User: The target is a RING-type E3 ubiquitin transferase from Brassicaceae.

Target sequence: MNTLQVIYHVKGRNLSPSEGLTNSVLIIVDTRSVEIIENPTTRQRTLTGRSTPTTRSFPIIFCFRSVSHDHIHSLLHNQLSTSHRWLCVDLASEISTAATMLGFGRNGIHLTIVVKITYETVVVMSNDEGLSKRAALLRMVLLGKIGREELKSLKMETEPCSICLENLSGSKPGSCATRMTCSHVFHDLCLLEWLKRKNTCPLCRTVLYDP

Starting minibinder: VPPLTSISSAVFRRAIRGLREIPGLEDVDADDVLGIRIVGNVLVVTLQRPDDPDNPIVVVVPYDPDEPDDD

Backbone model:
């Protein structure tokens, strides 16, 4: 089963007086495929599989004279290929908003928009079958994640991760807390590394997945 | 046309902001973001790993749908 996601990444700057007064936008379309793993019970799509390399389009460049959605939409409709015209409404909104936020009318504006199109192949995995060890480990850790505010409300911010011995709310790079079905809490990265070697909770030895 | 989910630049900026509040992700490359899904009060962000680009990871950041968009 396939789905489509589009992400708009917009960068903008004001031009200096020496760079001129022209308002311009450069649009690049990046296309990629990603496997999305759906939990068949909860219907949540919180795990990923493999991805392909990104394919980048030739850039589309044009100038605009106002932040009017209709003006920009008309320009987009004329510049985009037939296969990309479905982007017009969203792109017109993104350009208008970005130009307004930069103070349109003062100096020239240059916008760069990367449109990230992701073709998602949805894989429905049985809890009883078919989950790769990697997917099962990532699913387990992701579903148990708790944020810093939740960690604080649980009064666990000073409690050490039993794997690395640093505080659960500490400054460990890339770390978030995750709670297992046995209710014990660890850093997500520490637990992922542990689960590659052991299928039991580091603290209580409860079996968390079958090898 | 497959079913479509669109993620605006405003939501993208909130995801990047949330990611950069996580220790070790302060300098996350916005170009490494492959996907963003809104699930209740969280954004589920799919990130490309620079040293293993075929095997992305998922990071979860807080999301308040009632919060006004950032400027």
């Amino acid at each position: 089963m396939n789905t489509l996601q589009v992400i708009y990444h917009v960068k903008g700057r004001n031009l200096s007086p020496s760079e001129g007064l022209t308002n311009s936008v450069l649009i690049i379309v990046d296309t990629r495929s990603v496997e999305i793993i759906e939990n068949p019970t909860t219907r949540q799509r919180t795990l990923t599989g493999r991805s392909t390399p990104t394919t980048r389009s030739f850039p589309i460049i044009f100038c605009f004279r106002s932040v009017s959605h209709d003006h920009i939409h008309s320009l987009l409709h004329n510049q985009l290929s037939t296969s990309h015209r479905w982007l017009c409404v969203d792109l017109a909104s993104e350009i208008s908003t970005a130009a307004t936020m930069l103070g349109f009318g003062r100096n020239g504006i240059h916008l760069t928009i990367v449109v990230k199109i992701t073709y998602e192949t949805v894989v429905v995995m049985s809890n009883d079958e078919g989950l790769s060890k990697r997917a099962a480990l990532l699913r387990m850790v992701l579903l148990g994640k708790i944020g810093r505010e939740e960690l604080k409300s649980l009064k666990m911010e000073t409690e050490p991760c039993s794997i690395c011995l640093e505080n659960l709310s500490g400054s460990k790079p890339g770390s978030c807390a995750t709670r297992m079905t046995c209710s014990h809490v660890f850093h997500d990265l520490c637990l992922l590394e542990w689960l590659k070697r052991k299928n039991t909770c580091p603290l209580c030895r409860t079996v968390l997945y079958d090898p | 046309v497959p079913p479509l989910t669109s993620i605006s630049s405003a939501v993208f900026r909130r995801a990047i902001r949330g990611l950069r509040e996580i220790p070790g992700l302060e300098d996350v490359d916005a170009d490494d973001v492959l996907g963003i899904r809104i699930v209740g009060n969280v954004l589920v962000v799919t990130l490309q790993r620079p040293d293993d680009p075929d095997n992305p990871i998922v990071v979860v950041v807080p999301y308040d749908p009632d919060e006004p968009d950032d400027d």

Reply: Every structure and outcome here is a computed prediction, not a measurement.

User: What's S8Y likely to do to binding?

Reply: Binder Ser8 sits in a loop, with unknown contacts because the starting design has no reliable placement. The replacement likely diminishes binding. The tyrosine variant cannot be placed either, so contacts offer no explanation.

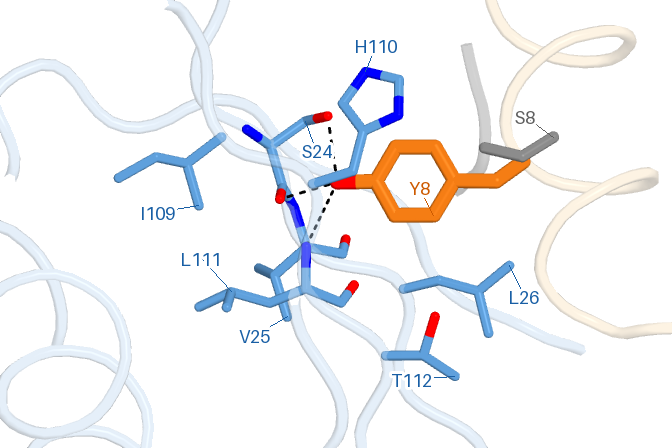
S8Y (old side chain gray, new orange, target blue) with target Ser24 to Leu26 and Ile109 to Thr112. These views use one predicted model apiece and draw its polar contacts as dashes; the text goes by what most predictions agree on, which may be fewer bonds.

User: Does S9W with L34D make a better or a worse binder?

Reply: The binder's helical Ser9 and strand residue Leu34 have no assignable partners yet. A worse binder is predicted. Its placement remains uncertain, and neither replacement can be singled out.

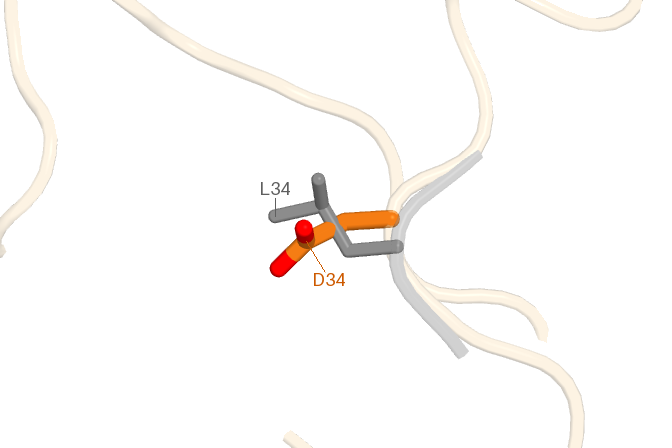
L34D, with no target residue close enough to draw.

User: How should F12L rank against the incumbent?

Reply: Phe12 lies in the binder's first helix, its contacts also unknown. The variant ranks above the start and becomes the incumbent. A definite pose emerges, with Leu12 against target Ile7 and His9. The smaller, flexible leucine may fit this strand surface better than an aromatic ring.

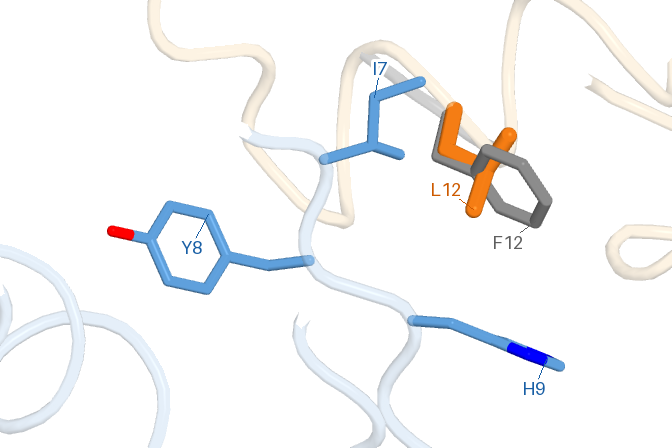
F12L with target Ile7, Tyr8 and His9.

User: What are L4R and V42E likely to do?

Reply: Binder Leu4 rests against target Leu4, Val6 and Trp86, while Val42, on another binder strand, has no lasting contact. The pair likely enhances binding and is kept. Arg4 still meets target Leu4 and Trp86, plausibly through its hydrocarbon stem, and Glu42 finds no partner. These contacts don't explain the gain.

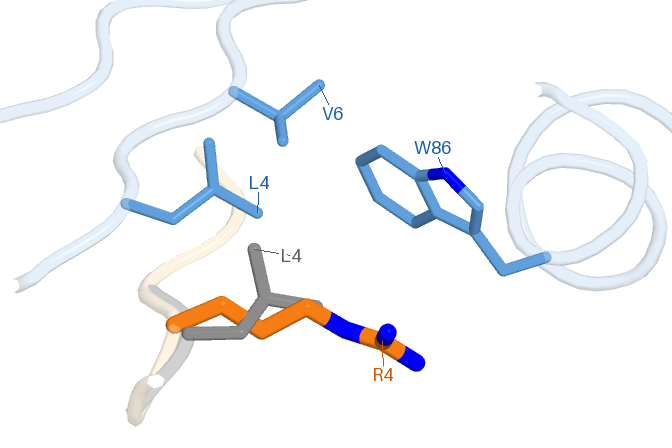
L4R with target Leu4, Val6 and Trp86.

User: Is the binder better or worse with A30S and D31G?

Reply: In a binder loop, Ala30 touches target His9 and hydrogen-bonds through its backbone to target Lys116, with which binder Asp31 forms a salt bridge. Worse, by prediction. Ser30 only grazes His9, Gly31 hardly reaches Lys116, and binder Ser9 loses its backbone bond to target Tyr8. Removing the charge and loosening the loop may both contribute.

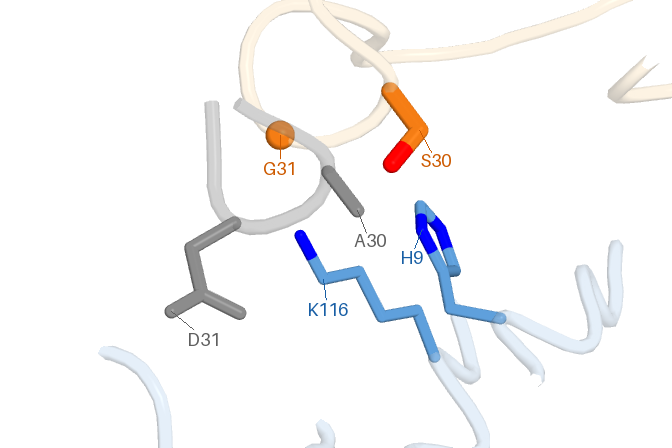
A30S and D31G with target His9 and Lys116.

User: Where does R4L with S9A rank?

Reply: Binder Arg4 contacts target Leu4 and Trp86. Binder Ser9 pairs backbones with target Tyr8, touches Val10, and bonds to Glu94 through both backbone and hydroxyl. This step ranks far below the incumbent. No dependable pose remains. Losing the hydroxyl is a plausible cause, though the step doesn't isolate it.

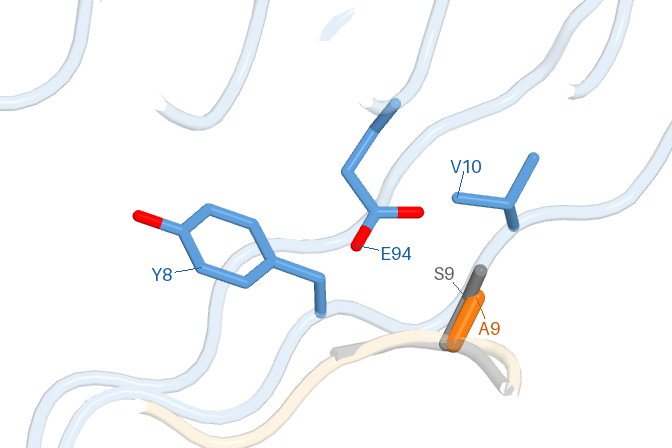
S9A with target Tyr8, Val10 and Glu94.

User: What's the likely effect of P3D with A30L?

Reply: Binder loop residue Pro3 pairs backbones with target Leu4, and Ala30 engages target His9 and Lys116. Predicted binding falls sharply. Asp3 keeps the pairing and Leu30 still touches His9, but the Lys116 bond disappears. Binder Pro2 also loses target Thr3, and Ser9 its bond to target Tyr8. The bulkier leucine may displace the loop, though Asp3 could share responsibility.

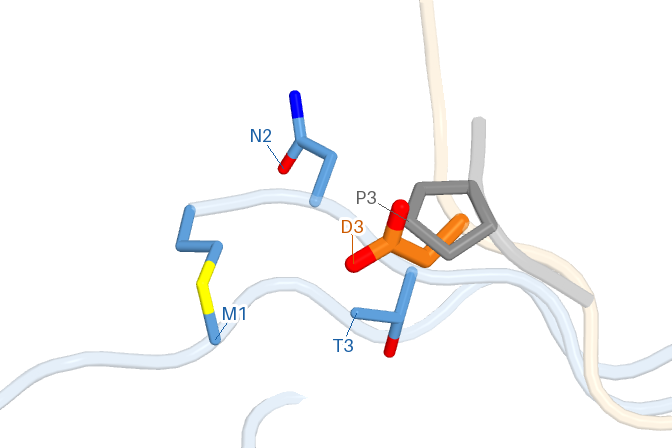
P3D with target Met1, Asn2 and Thr3.

User: Do S9A and L34V make a better or a worse binder?

Reply: Binder Ser9 holds target Tyr8, Val10 and Glu94, while Leu34 lies against target Arg32 and bonds to it through the backbone. A worse binder is expected. Ala9 keeps Val10 and the backbone bond to Glu94, but loses the hydroxyl bond and the Tyr8 pairing. Val34 touches Arg32 without bonding, and binder Gln48 bonds there instead. Binder Ala30 loses its bond to target Lys116, and Arg37 leaves target Arg45. The thinner hydrogen-bond network probably matters.

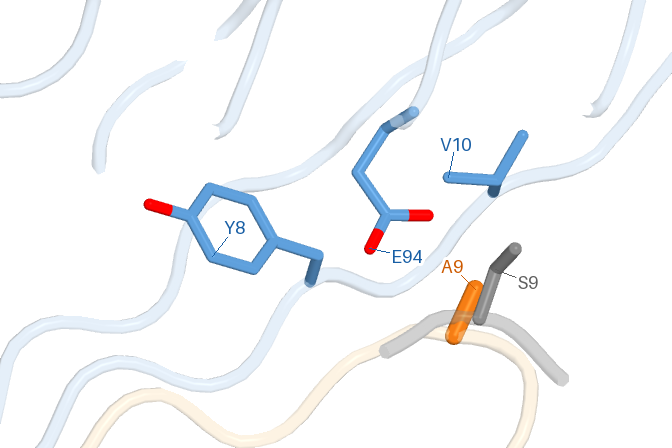
S9A with target Tyr8, Val10 and Glu94.

User: How should T5S with S9A be ranked?

Reply: Binder Thr5 pairs its strand backbone with target Leu4 and Val6, and Ser9 continues that pairing at target Tyr8. Far below the incumbent. The variant cannot be placed reliably. Serine favors strands less than branched threonine does, which may compound the loss of Ser9's hydroxyl.

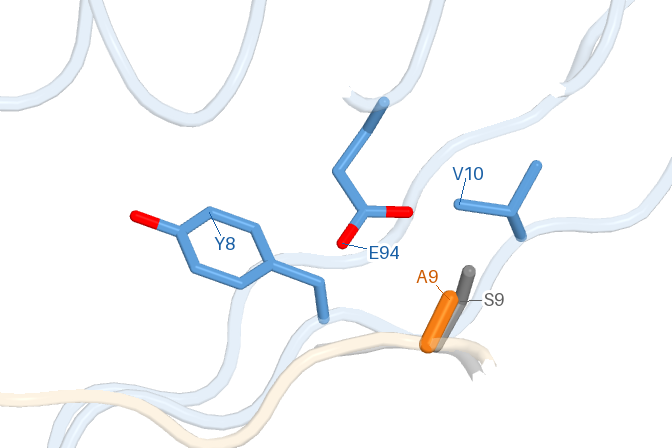
S9A with target Tyr8, Val10 and Glu94.

User: What's P3L likely to do to binding?

Reply: Binder Pro3 bonds to target Leu4, backbone to backbone. Likely nothing, so proline stays. Leu3 makes the same bond, suggesting that this side chain matters little. Binder Arg4 gains contact with target Val6, while Arg37 stops resting on target Arg45.

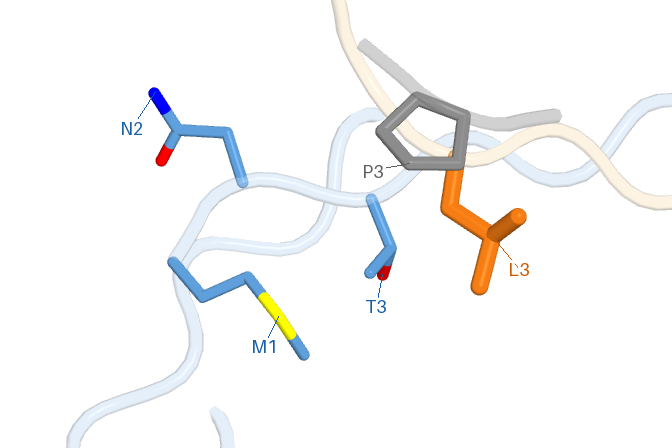
P3L with target Met1, Asn2 and Thr3.

User: Is the binder better or worse with V1M and D54L?

Reply: Binder Val1 has no stable partner, and loop residue Asp54 touches target Pro173. Better, by prediction, and both carry forward. Met1 reaches target Trp86, while Leu54 brushes target Leu47 and Gly49. Added nonpolar contact at either site could account for the gain.

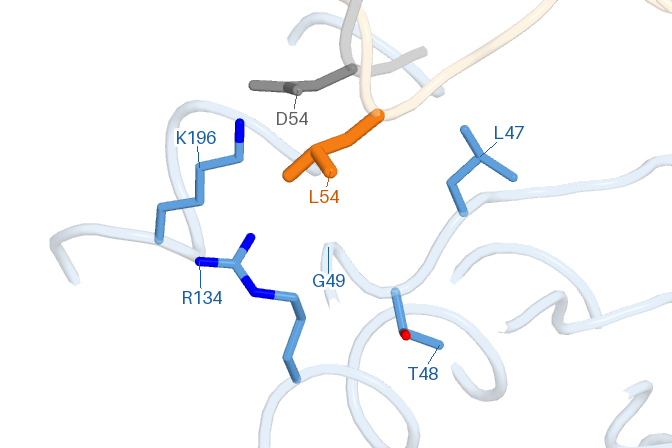
D54L with target Leu47, Thr48, Gly49, Arg134 and Lys196.

User: Where does R37A with E42P rank?

Reply: Binder Arg37 lies against target Arg45 despite their like charges, and Glu42 has no persistent contact. Far below the incumbent. The pose becomes unreliable. Proline may disrupt the binder's third strand, outweighing any relief from repulsion, or Arg37's packing may be missed.

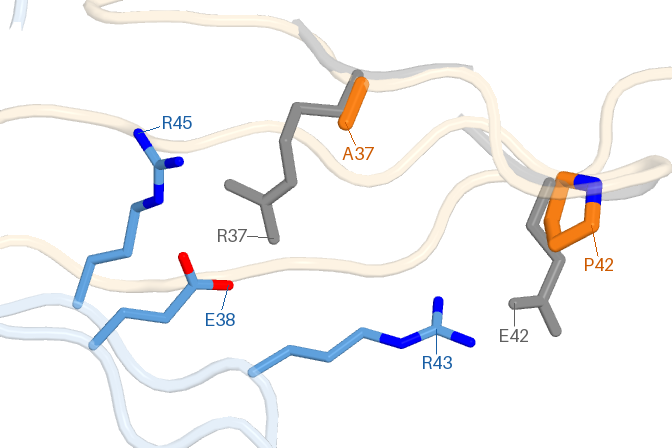
R37A and E42P with target Glu38, Arg43 and Arg45.

User: What are R4L and I57R likely to do?

Reply: Binder Arg4 now touches target Leu4, Val6 and Trp86, while strand residue Ile57 has no regular partner. They likely enhance binding, and both join the incumbent. Binder Leu4 covers the same nonpolar patch, and Arg57 makes no lasting contact. Leucine seems a natural fit, but the reverse replacement also accompanies a gain, so it cannot take the credit. Its acceptance here does point toward S9A as the trouble in their shared step.

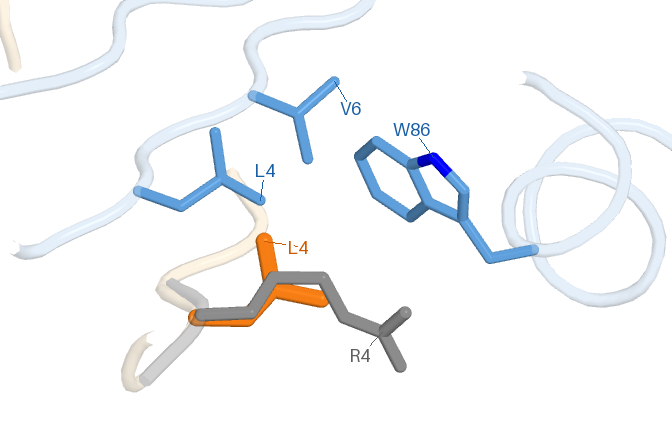
R4L with target Leu4, Val6 and Trp86.

User: Does G35Y make a better or a worse binder?

Reply: Gly35, in the binder's second strand, skims target Gln5 and Ile7. A much worse binder is predicted. The pose moves, putting Tyr35 against target Val123, Arg139 and Leu143. Binder Leu54 trades the backbone bond it has by now formed with target Leu47 for contact with target Leu189 and Leu192. The original site probably lacks room for a ring.

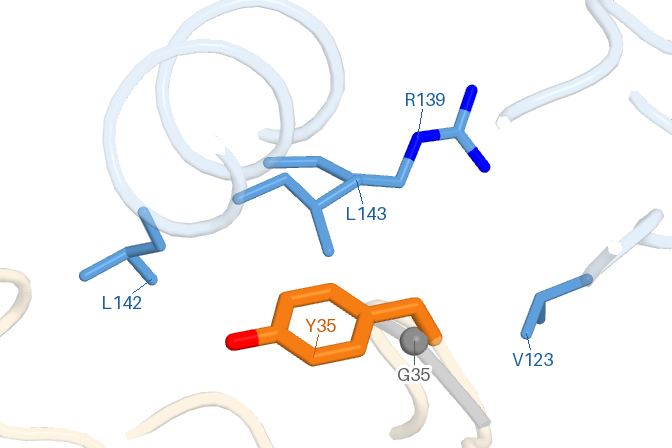
G35Y with target Val123, Arg139, Leu142 and Leu143.

User: How should S9N with A30N be ranked?

Reply: Binder Ser9 engages target Tyr8, Val10 and Glu94, and Ala30 meets target His9 and Lys116. Far below the incumbent. No trustworthy placement emerges. Asparagine can form hydrogen bonds, but may be too large for one or both sites.

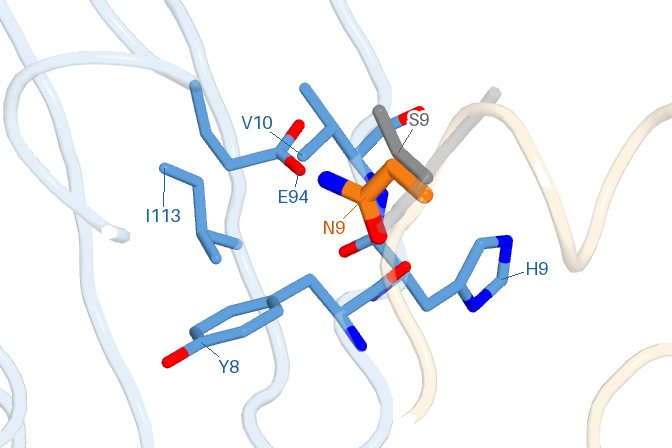
S9N with target Tyr8, His9, Val10, Glu94 and Ile113.

User: What's I22V with L54D likely to do?

Reply: Binder loop residue Ile22 has no consistent contact, while Leu54 pairs backbones with target Leu47 and nestles against it and Thr48. The pair likely diminishes binding greatly. The binder shifts, neither new residue holds the target, and Ser9 loses its bond to target Tyr8. Charged aspartate probably suits the Leu47 surface poorly, though Val22 might also disturb the fold.

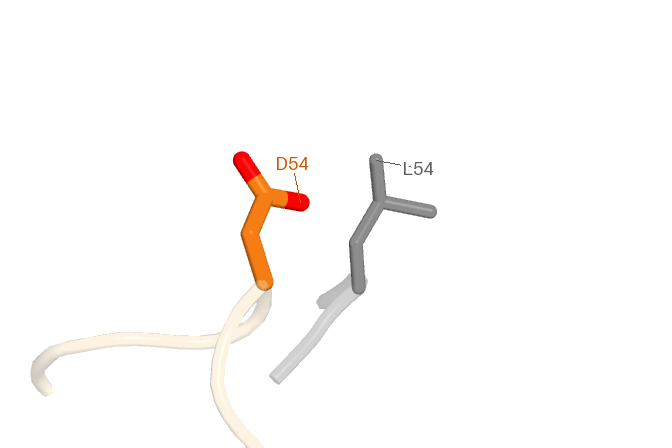
L54D, with no target residue close enough to draw.

User: Is the binder better or worse with T5F and S8F?

Reply: Binder Thr5 pairs with target Leu4 and Val6, and Ser8 lightly touches target Tyr8 and Glu94. Much worse, by prediction. The variant has no settled pose, perhaps because the rings crowd the paired strands.

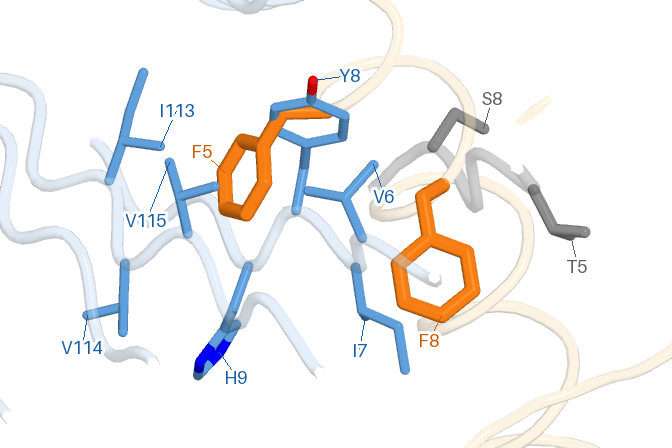
T5F and S8F with target Val6 to His9 and Ile113 to Val115.

User: Which design is best overall, and what does this target want?

Reply: The incumbent carrying V1M, F12L, V42E, D54L and I57R ranks far above the start, with a confidently predicted interface.

Its sequence: MPPLTSISSAVLRRAIRGLREIPGLEDVDADDVLGIRIVGNELVVTLQRPDDPLNPRVVVVPYDPDEPDDD

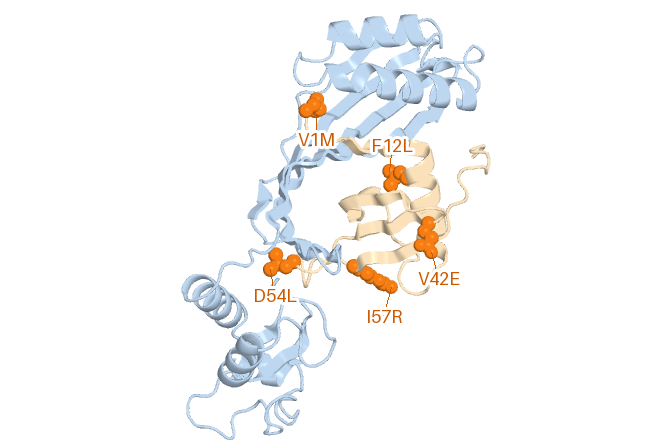
The final complex, target pale blue and binder pale orange, with side chains changed from the start as orange spheres.

The predictions favor a binder whose Pro3, Thr5, Ile7 and Ser9 pair backbones along target Leu4, Val6 and Tyr8. Nonpolar side chains flank that seam: binder Met1 and Leu4 cover target Trp86, Leu12 meets target Ile7 and His9, and Leu54 rests on target Leu47. Only Leu12's benefit is isolated, and position 4 also accepts arginine.

They also favor compact side chains at the polar anchors: binder Ser6 at target Asp90, Ser9 at target Glu94, and Ala30 with acidic Asp31 at target Lys116. The backbones of binder Leu34 and Ile36 add bonds to target Arg32 and Gln5.

They disfavor tyrosine at binder positions 8 and 35. Less certainly, because these replacements come in pairs, they disfavor changing Thr5 or Ser9, enlarging Ala30, removing Asp31's charge, or placing aspartate at 54 or proline at 42.